# Mutating a nanobody against an Erysipelothrix GNAT acetyltransferase

The target is a GNAT family acetyltransferase from Erysipelothrix.

Target sequence: MITIQTTTIEQVLPIRHKAMYPDGPITLAQTEDDLHATHYGLFIDQQCLSVITAVDHDDTIQLRKFATLPSLQNQGYGSMLLSHVLSLYNGRIILNARTSKISYYKRFGFRQTNQTFTRNDIDYCIMEVLR

Starting nanobody, numbered sequentially rather than by an antibody scheme: EVQLQASGGGFVQPGGSLRLSCAASGSTFSNFAMGWFRQAPGKEREFVSAIGPPRGGRSYYADSVKGRFTISRDNSKNTVYLQMNSLRAEDTATYYCAPSYYVDGRWIAQYWGQGTQVTVSS

In silico complex, binder last:
Amino acid sequence: MITIQTTTIEQVLPIRHKAMYPDGPITLAQTEDDLHATHYGLFIDQQCLSVITAVDHDDTIQLRKFATLPSLQNQGYGSMLLSHVLSLYNGRIILNARTSKISYYKRFGFRQTNQTFTRNDIDYCIMEVLR
Amino acid sequence: EVQLQASGGGFVQPGGSLRLSCAASGSTFSNFAMGWFRQAPGKEREFVSAIGPPRGGRSYYADSVKGRFTISRDNSKNTVYLQMNSLRAEDTATYYCAPSYYVDGRWIAQYWGQGTQVTVSS
Repeated sequence: MITIQTTTIEQVLPIRHKAMYPDGPITLAQTEDDLHATHYGLFIDQQCLSVITAVDHDDTIQLRKFATLPSLQNQGYGSMLLSHVLSLYNGRIILNARTSKISYYKRFGFRQTNQTFTRNDIDYCIMEVLR
Repeated sequence: EVQLQASGGGFVQPGGSLRLSCAASGSTFSNFAMGWFRQAPGKEREFVSAIGPPRGGRSYYADSVKGRFTISRDNSKNTVYLQMNSLRAEDTATYYCAPSYYVDGRWIAQYWGQGTQVTVSS
């Protein structure tokens, strides 16, 4: 049974770690915003599979650390989670997309901005949607 | 798992009002978006309204009820409400509340509790 709900940083961190920082310490998966952010998870039979974090910046929601367990990627779980989380917010929603994921996020209504940056040799574009 | 009890139904004349309540038991009610669905005899269950978890708060309505129904929640009481105004005969149905999520343009109930009957008749 699939459930989607808010959850805790303790549930989120292992998923971020395995998917985004597998070769480093789990502290790389933490952010300074985590204490005040809202964390969401997709679960099958109480097992968390996919996570995303929403940070409230007053008039803008930033989605961060969108991760799905590596063995379960490309099966639609991340897309289910993202679709639900986007339905929860009005106004401007932003995220930092890897250049390789721009077309993926466009399917959810995001558009590229002209703000780009490179971090750790990875190119990013800030993308936004008005809801 | 959340256990659900919908209540507040009854008989009402067209143009009248009712307020439905959905009490949930369980430790994680506030973690879910909550939805109202209804089923008339001989018809399939249909979406009525949904409200996000407390920090989201956004509300959704089926076109047939927009402007007449208002969804709200009180997380301190683990309760969701549906205020139904300007009721019509077409609103006659059993009403159900459920933890819900939104995917592919649709609200999906995760599981169901008992419903409450609303009958709108002259």

All structures and binding effects here are computed predictions, not laboratory measurements.

## Step 1: Gly52→Ser, Pro54→Val and Ile108→Thr

In the nanobody's CDR2, Gly52 only grazes target Leu88. Neither Pro54 nearby nor Ile108 in CDR3 makes lasting contact with the target.

Together, the mutations are expected to enhance affinity greatly, and all are carried forward. Ser52 rests against target Leu88 and hydrogen-bonds to its backbone, Val54 meets target Tyr89, and Thr108 stays out of contact. Nanobody Gly56 gains a backbone hydrogen bond to target Asn90. Nanobody Arg58 trades its hydrogen bonds to target Tyr89 and Asn90 for backbone pairing with Leu88 and packing against Tyr89. A better seated CDR2 is the likely reason, though no single mutation can take the credit.

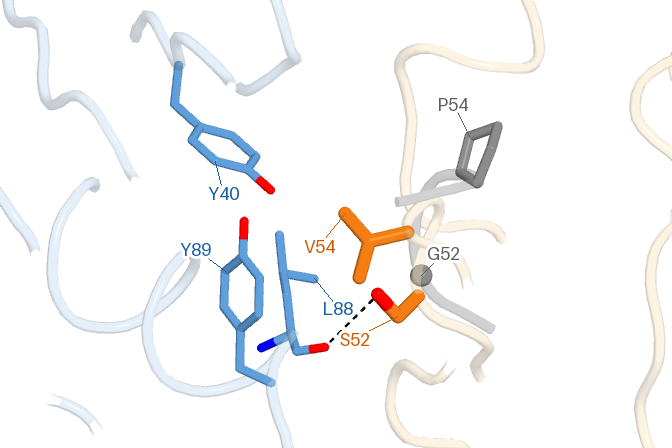
Gly52→Ser and Pro54→Val near target Tyr40, Leu88 and Tyr89, with old side chains gray, new ones orange and target residues blue. Throughout, dashed lines are the polar contacts of just the one model drawn; a bond that most other predictions lack is treated as absent in the text.

## Step 2: Phe32→Ser

Phe32, in CDR1, lies against target Gln5.

Serine here is expected to hurt badly, so Phe32 stays. Ser32 merely brushes target Ile4 and Gln5, and nanobody Tyr102 loses its backbone pairing with target His84. The ring may both cover Gln5 and support the neighboring CDR3.

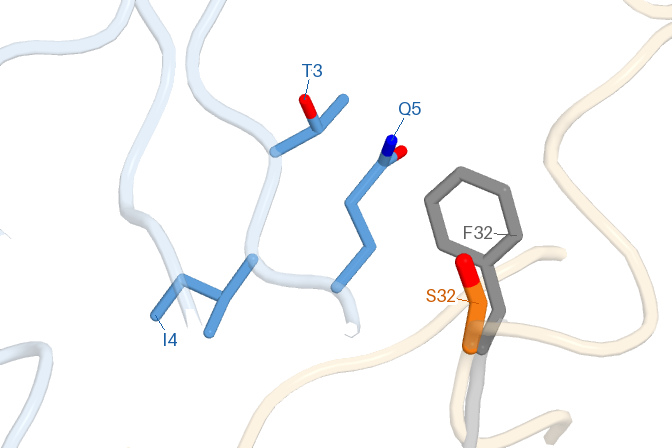
Phe32→Ser beside target Thr3, Ile4 and Gln5.

## Step 3: Phe32→Arg and Gly56→Trp

This step replaces the ring that contacts target Gln5, along with the CDR2 glycine whose backbone bonds to target Asn90.

The pair is expected to reduce affinity sharply and is dropped. No reliable binding pose emerges, so there are no new contacts to read. Losing the ring could be responsible, as could forcing a bulky residue into a loop that may need glycine's flexibility.

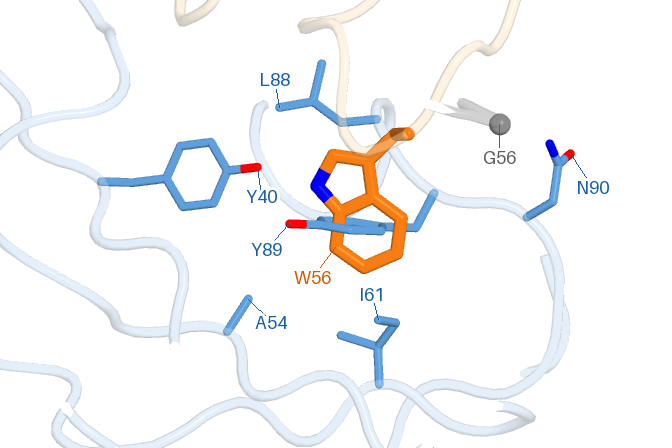
Gly56→Trp overlaid on the earlier design's pose, near target Tyr40, Leu88, Tyr89 and Asn90.

## Step 4: Asp104→Asn and Ala109→Pro

Both positions are in CDR3, and neither touches the target consistently.

These mutations are expected to help, and both join the best design so far. The new residues also make no lasting contact, so the contacts don't explain the gain. Proline might stiffen the loop, or removing a negative charge might matter.

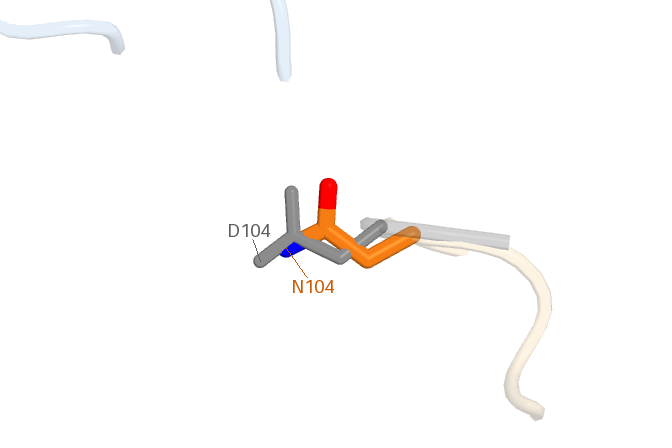
Asp104→Asn, with no target residue close enough to be drawn.

## Step 5: Val54→Ile and Arg58→Asn

In CDR2, Val54 touches target Tyr89. Arg58 pairs with the backbone of target Leu88 and lies along Tyr89 and Asn90, with its positive charge near target Arg131.

The combination is expected to reduce affinity and is not kept. Ile54 reaches target Leu88 as well as Tyr89, while Asn58 keeps the backbone pairing and hydrogen-bonds to target Asn90 and the Ser87 backbone. However, arginine's packing disappears, as does the bond from nanobody Gly56 to target Asn90. Those losses may outweigh the new contacts and the relief of charge repulsion.

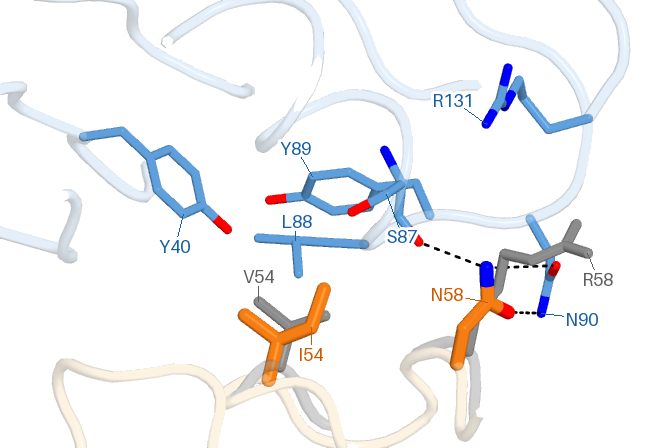
Arg58→Asn and Val54→Ile near target Ser87, Leu88, Tyr89, Asn90 and Arg131.

## Step 6: Arg58→Leu and Tyr101→Phe

Arg58 runs along target Leu88 to Asn90. Tyr101, in CDR3, sits against a largely hydrophobic patch of target Ile2, Ile4, Met80 and His84.

A large drop in affinity is expected, and both mutations are discarded. Leu58 and Phe101 keep the same packing partners, and Leu58 retains the backbone pairing, but nanobody Gly56 again loses its bond to target Asn90. Arginine may help hold CDR2 in shape, although the missing tyrosine hydroxyl could also matter.

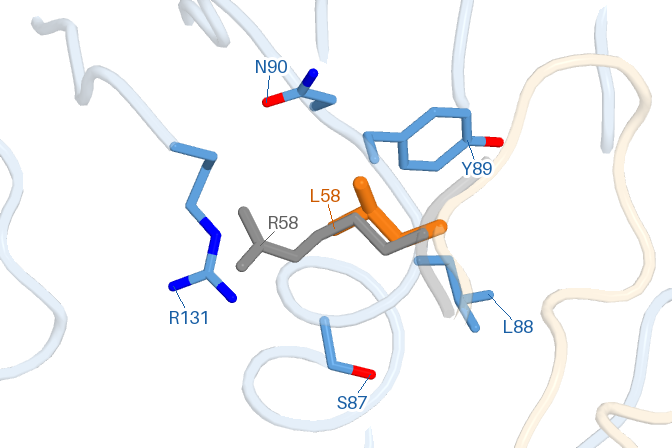
Arg58→Leu near target Ser87, Leu88, Tyr89, Asn90 and Arg131.

## Step 7: Ser52→Phe, Ser100→Thr and Tyr101→Ala

Ser52 bonds to the backbone of target Leu88, Ser100 in CDR3 skims target His84, and Tyr101 covers the hydrophobic patch.

This set is expected to hurt severely, so none of it is kept. The model cannot place the variant with confidence. Phenylalanine lacks serine's hydroxyl and may crowd the site, while alanine would leave the patch uncovered, but the effects can't be separated.

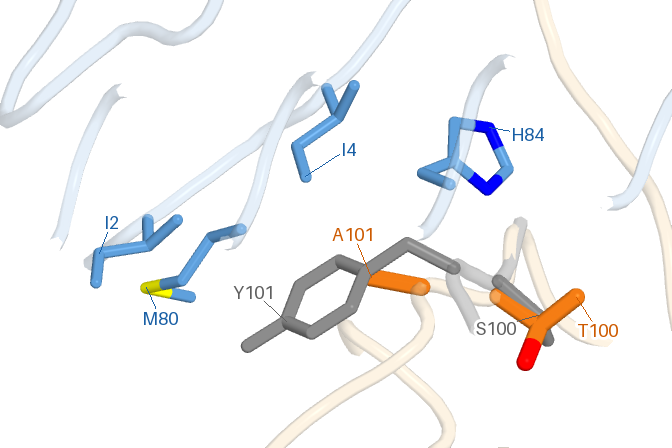
Tyr101→Ala and Ser100→Thr overlaid on the earlier design's pose, near target Ile2, Ile4, Met80 and His84.

## Step 8: Val103→Ala

Val103, in CDR3, contacts Met80 on the target's helix.

Trimming it is expected to enhance affinity, and Ala103 is carried forward. It still touches target Met80, so the contacts offer no clear explanation. Perhaps a methyl group fits the space more comfortably than a branched side chain.

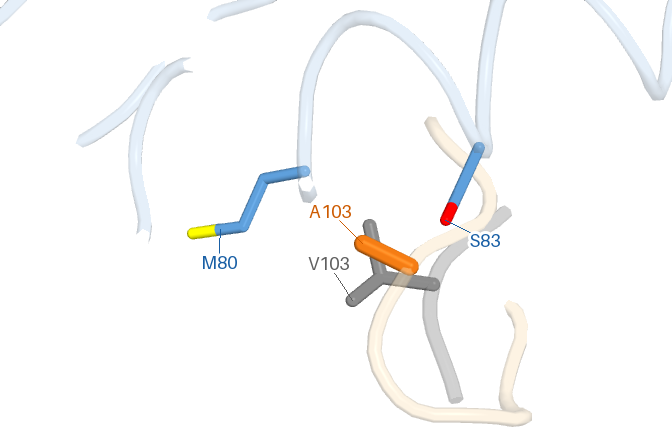
Val103→Ala beside target Met80 and Ser83.

## Step 9: Ala33→Asn, Asn104→Gln and Tyr111→Met

Ala33, in CDR1, lightly touches target His84 and Leu88. In CDR3, Asn104 now grazes target Met80, while Tyr111 makes no regular contact.

The mutations are expected to reduce affinity substantially and are left behind. Asn33 hydrogen-bonds to target Ser87, Gln104 leans on target Met80, and Met111 remains out of contact. Meanwhile, backbone hydrogen bonds are lost from nanobody Asn31 to target Thr6, nanobody Arg58 to target Leu88, and nanobody Tyr102 to target His84. Losses in every CDR suggest that the whole nanobody shifts.

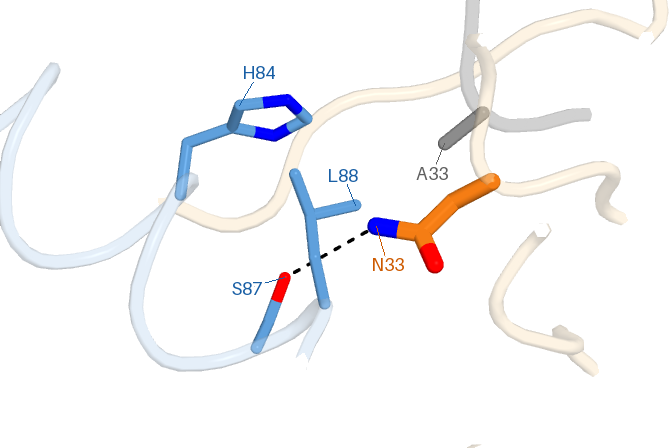
Ala33→Asn near target His84, Ser87 and Leu88.

## Step 10: Phe32→Tyr

This mutation adds a hydroxyl to the ring facing target Gln5.

Affinity is expected to stay about the same, and the best design so far keeps Phe32. Tyr32 preserves the packing and adds a hydrogen bond to target Gln5, which may only replace bonds to water.

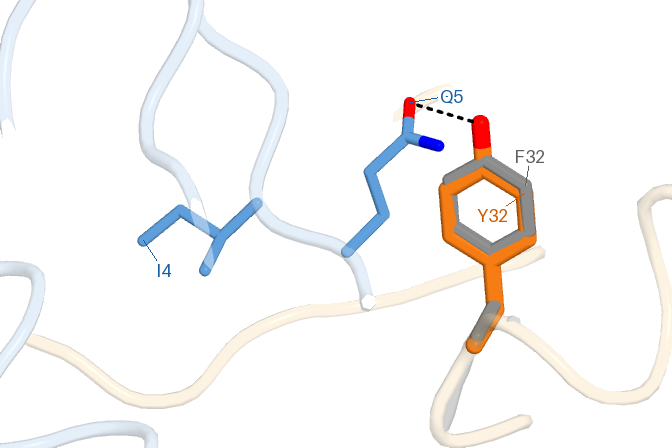
Phe32→Tyr beside target Ile4 and Gln5.

## Step 11: Ala33→Leu

Ala33 has only glancing contact with target His84 and Leu88.

Leucine is expected neither to help nor to hurt appreciably, and is not adopted. It presses against both residues, but nanobody Pro53 loses contact with target Leu88, so gain and loss plausibly cancel.

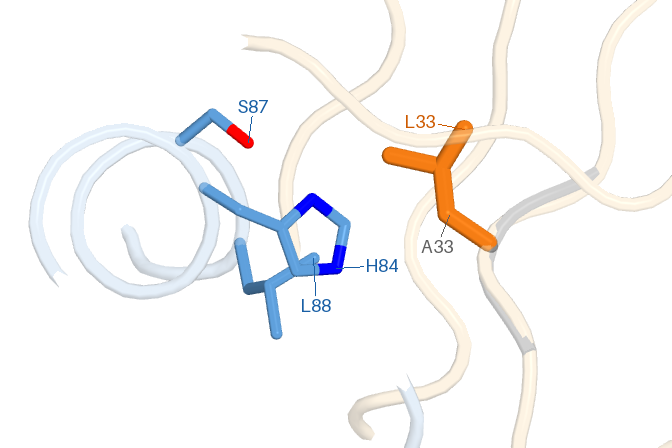
Ala33→Leu near target His84, Ser87 and Leu88.

## Step 12: Tyr102→Phe

Tyr102, in CDR3, hydrogen-bonds to target His84 through its backbone and rests against target Ser87.

Little change in affinity is expected, and Tyr102 remains. Phe102 makes the same contacts, suggesting that the hydroxyl is dispensable.

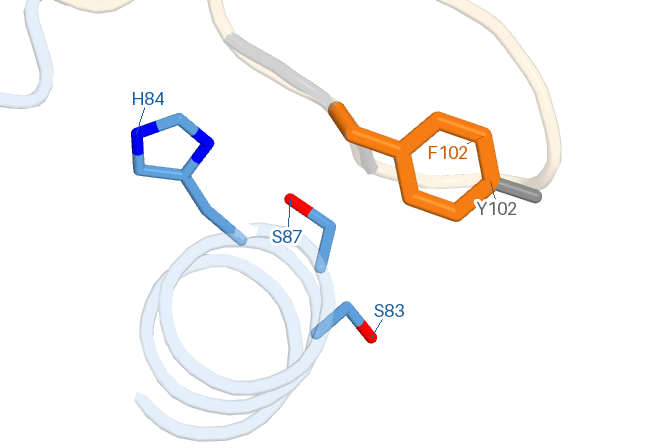
Tyr102→Phe near target Ser83, His84 and Ser87.

## Step 13: Phe32→Leu

Here the ring against target Gln5 gives way to an aliphatic side chain.

The swap is expected to hurt and is set aside. Leu32 hardly reaches target Gln5. Nanobody Asn31 and Arg58 lose their backbone pairing with target Thr6 and Leu88, respectively, and nanobody Pro53 slips off target Leu88. With tyrosine tolerated and serine and leucine disfavored, a flat ring seems to matter more than hydrophobicity alone.

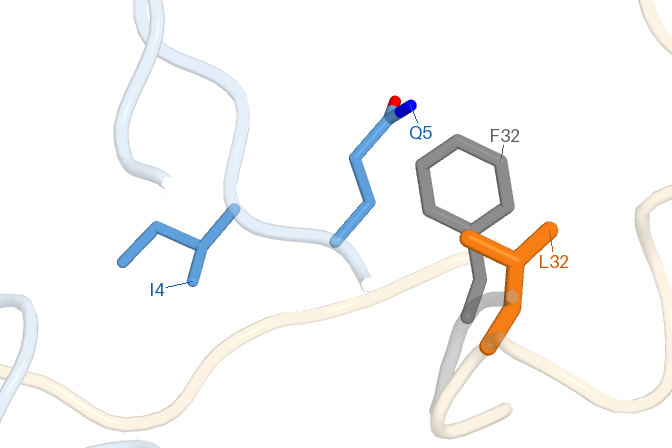
Phe32→Leu beside target Ile4 and Gln5.

## Step 14: Trp107→Thr

Trp107, in CDR3, lies against target Ser87 in the best design so far.

Threonine is expected to reduce affinity drastically, so Trp107 stays. The variant has no dependable pose. That is a big effect for a modest contact, so the indole may also brace the loop.

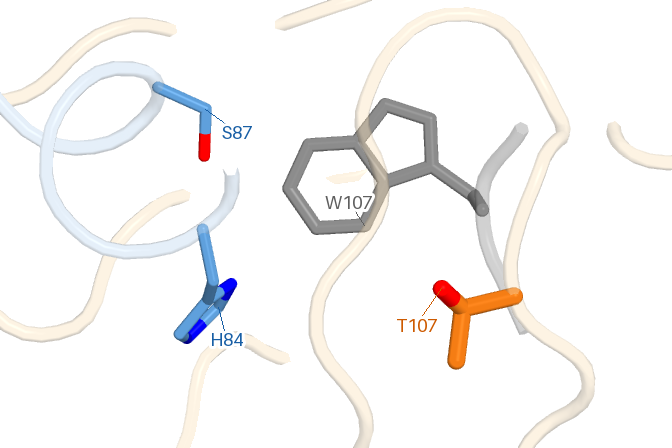
Trp107→Thr overlaid on the earlier design's pose, near target His84 and Ser87.

## Step 15: Tyr102→Val and Gln110→Leu

Tyr102 engages target His84 and Ser87. Gln110, also in CDR3, touches target Thr3 and hydrogen-bonds to the backbone of target Ile4.

The pair is expected to hurt a great deal and is rejected. Its placement on the target is too uncertain to interpret. Valine removes the ring that phenylalanine preserved, and leucine cannot hydrogen-bond through its side chain, so either could be responsible.

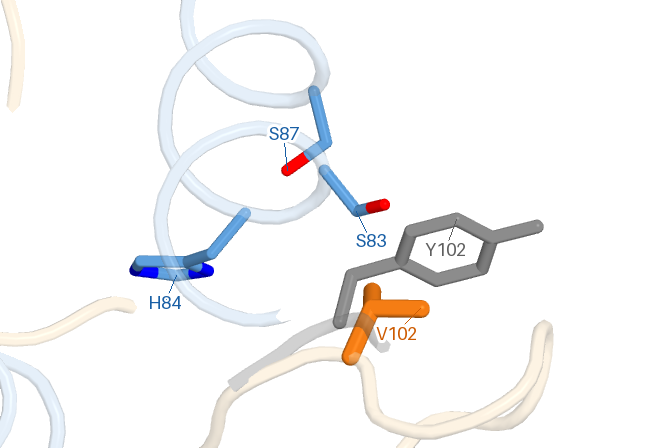
Tyr102→Val overlaid on the earlier design's pose, near target Ser83, His84 and Ser87.

## The best design overall

The design from step 8 carries Gly52→Ser, Pro54→Val, Val103→Ala, Asp104→Asn, Ile108→Thr and Ala109→Pro. It has a confidently modelled interface and is expected to bind far more strongly than the starting nanobody.

Final sequence: EVQLQASGGGFVQPGGSLRLSCAASGSTFSNFAMGWFRQAPGKEREFVSAISPVRGGRSYYADSVKGRFTISRDNSKNTVYLQMNSLRAEDTATYYCAPSYYANGRWTPQYWGQGTQVTVSS

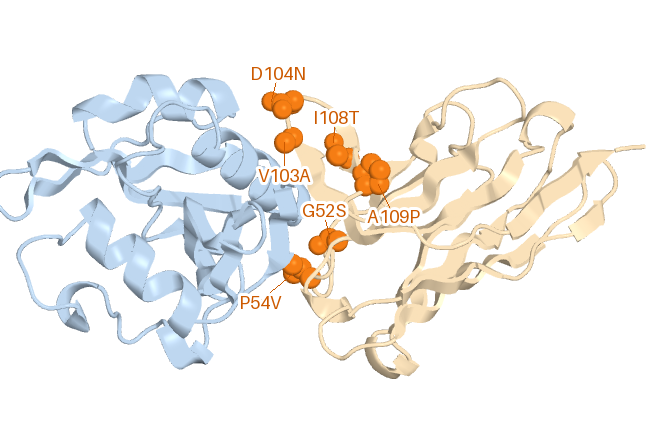
The final complex, with the target pale blue, the nanobody pale orange and side chains that differ from the start as orange spheres.

## What this target wants from a binder

Along the target's strand from Ile2 to Thr6, the predictions favor an aromatic ring at nanobody position 32, Phe or Tyr, against Gln5. Nanobody Asn31 and Gln110 supply hydrogen bonds to target Thr6 and Ile4.

At the target's helix from Met80 to Leu88, they favor a large tryptophan at nanobody position 107 and alanine over valine at 103. Either Tyr or Phe serves at 102. Nanobody Tyr101 covers the hydrophobic patch and, though never changed alone, looks worth keeping.

Around target Leu88 to Asn90, the favored CDR2 combines a small hydrogen-bond donor at 52, valine at 54, glycine at 56 and arginine at 58, despite target Arg131 nearby. The evidence here comes only from combined mutations.

The predictions argue against replacing these aromatic rings with small or aliphatic side chains, and against gaining side-chain contacts at the cost of backbone hydrogen bonds to target Thr6, His84 and Leu88.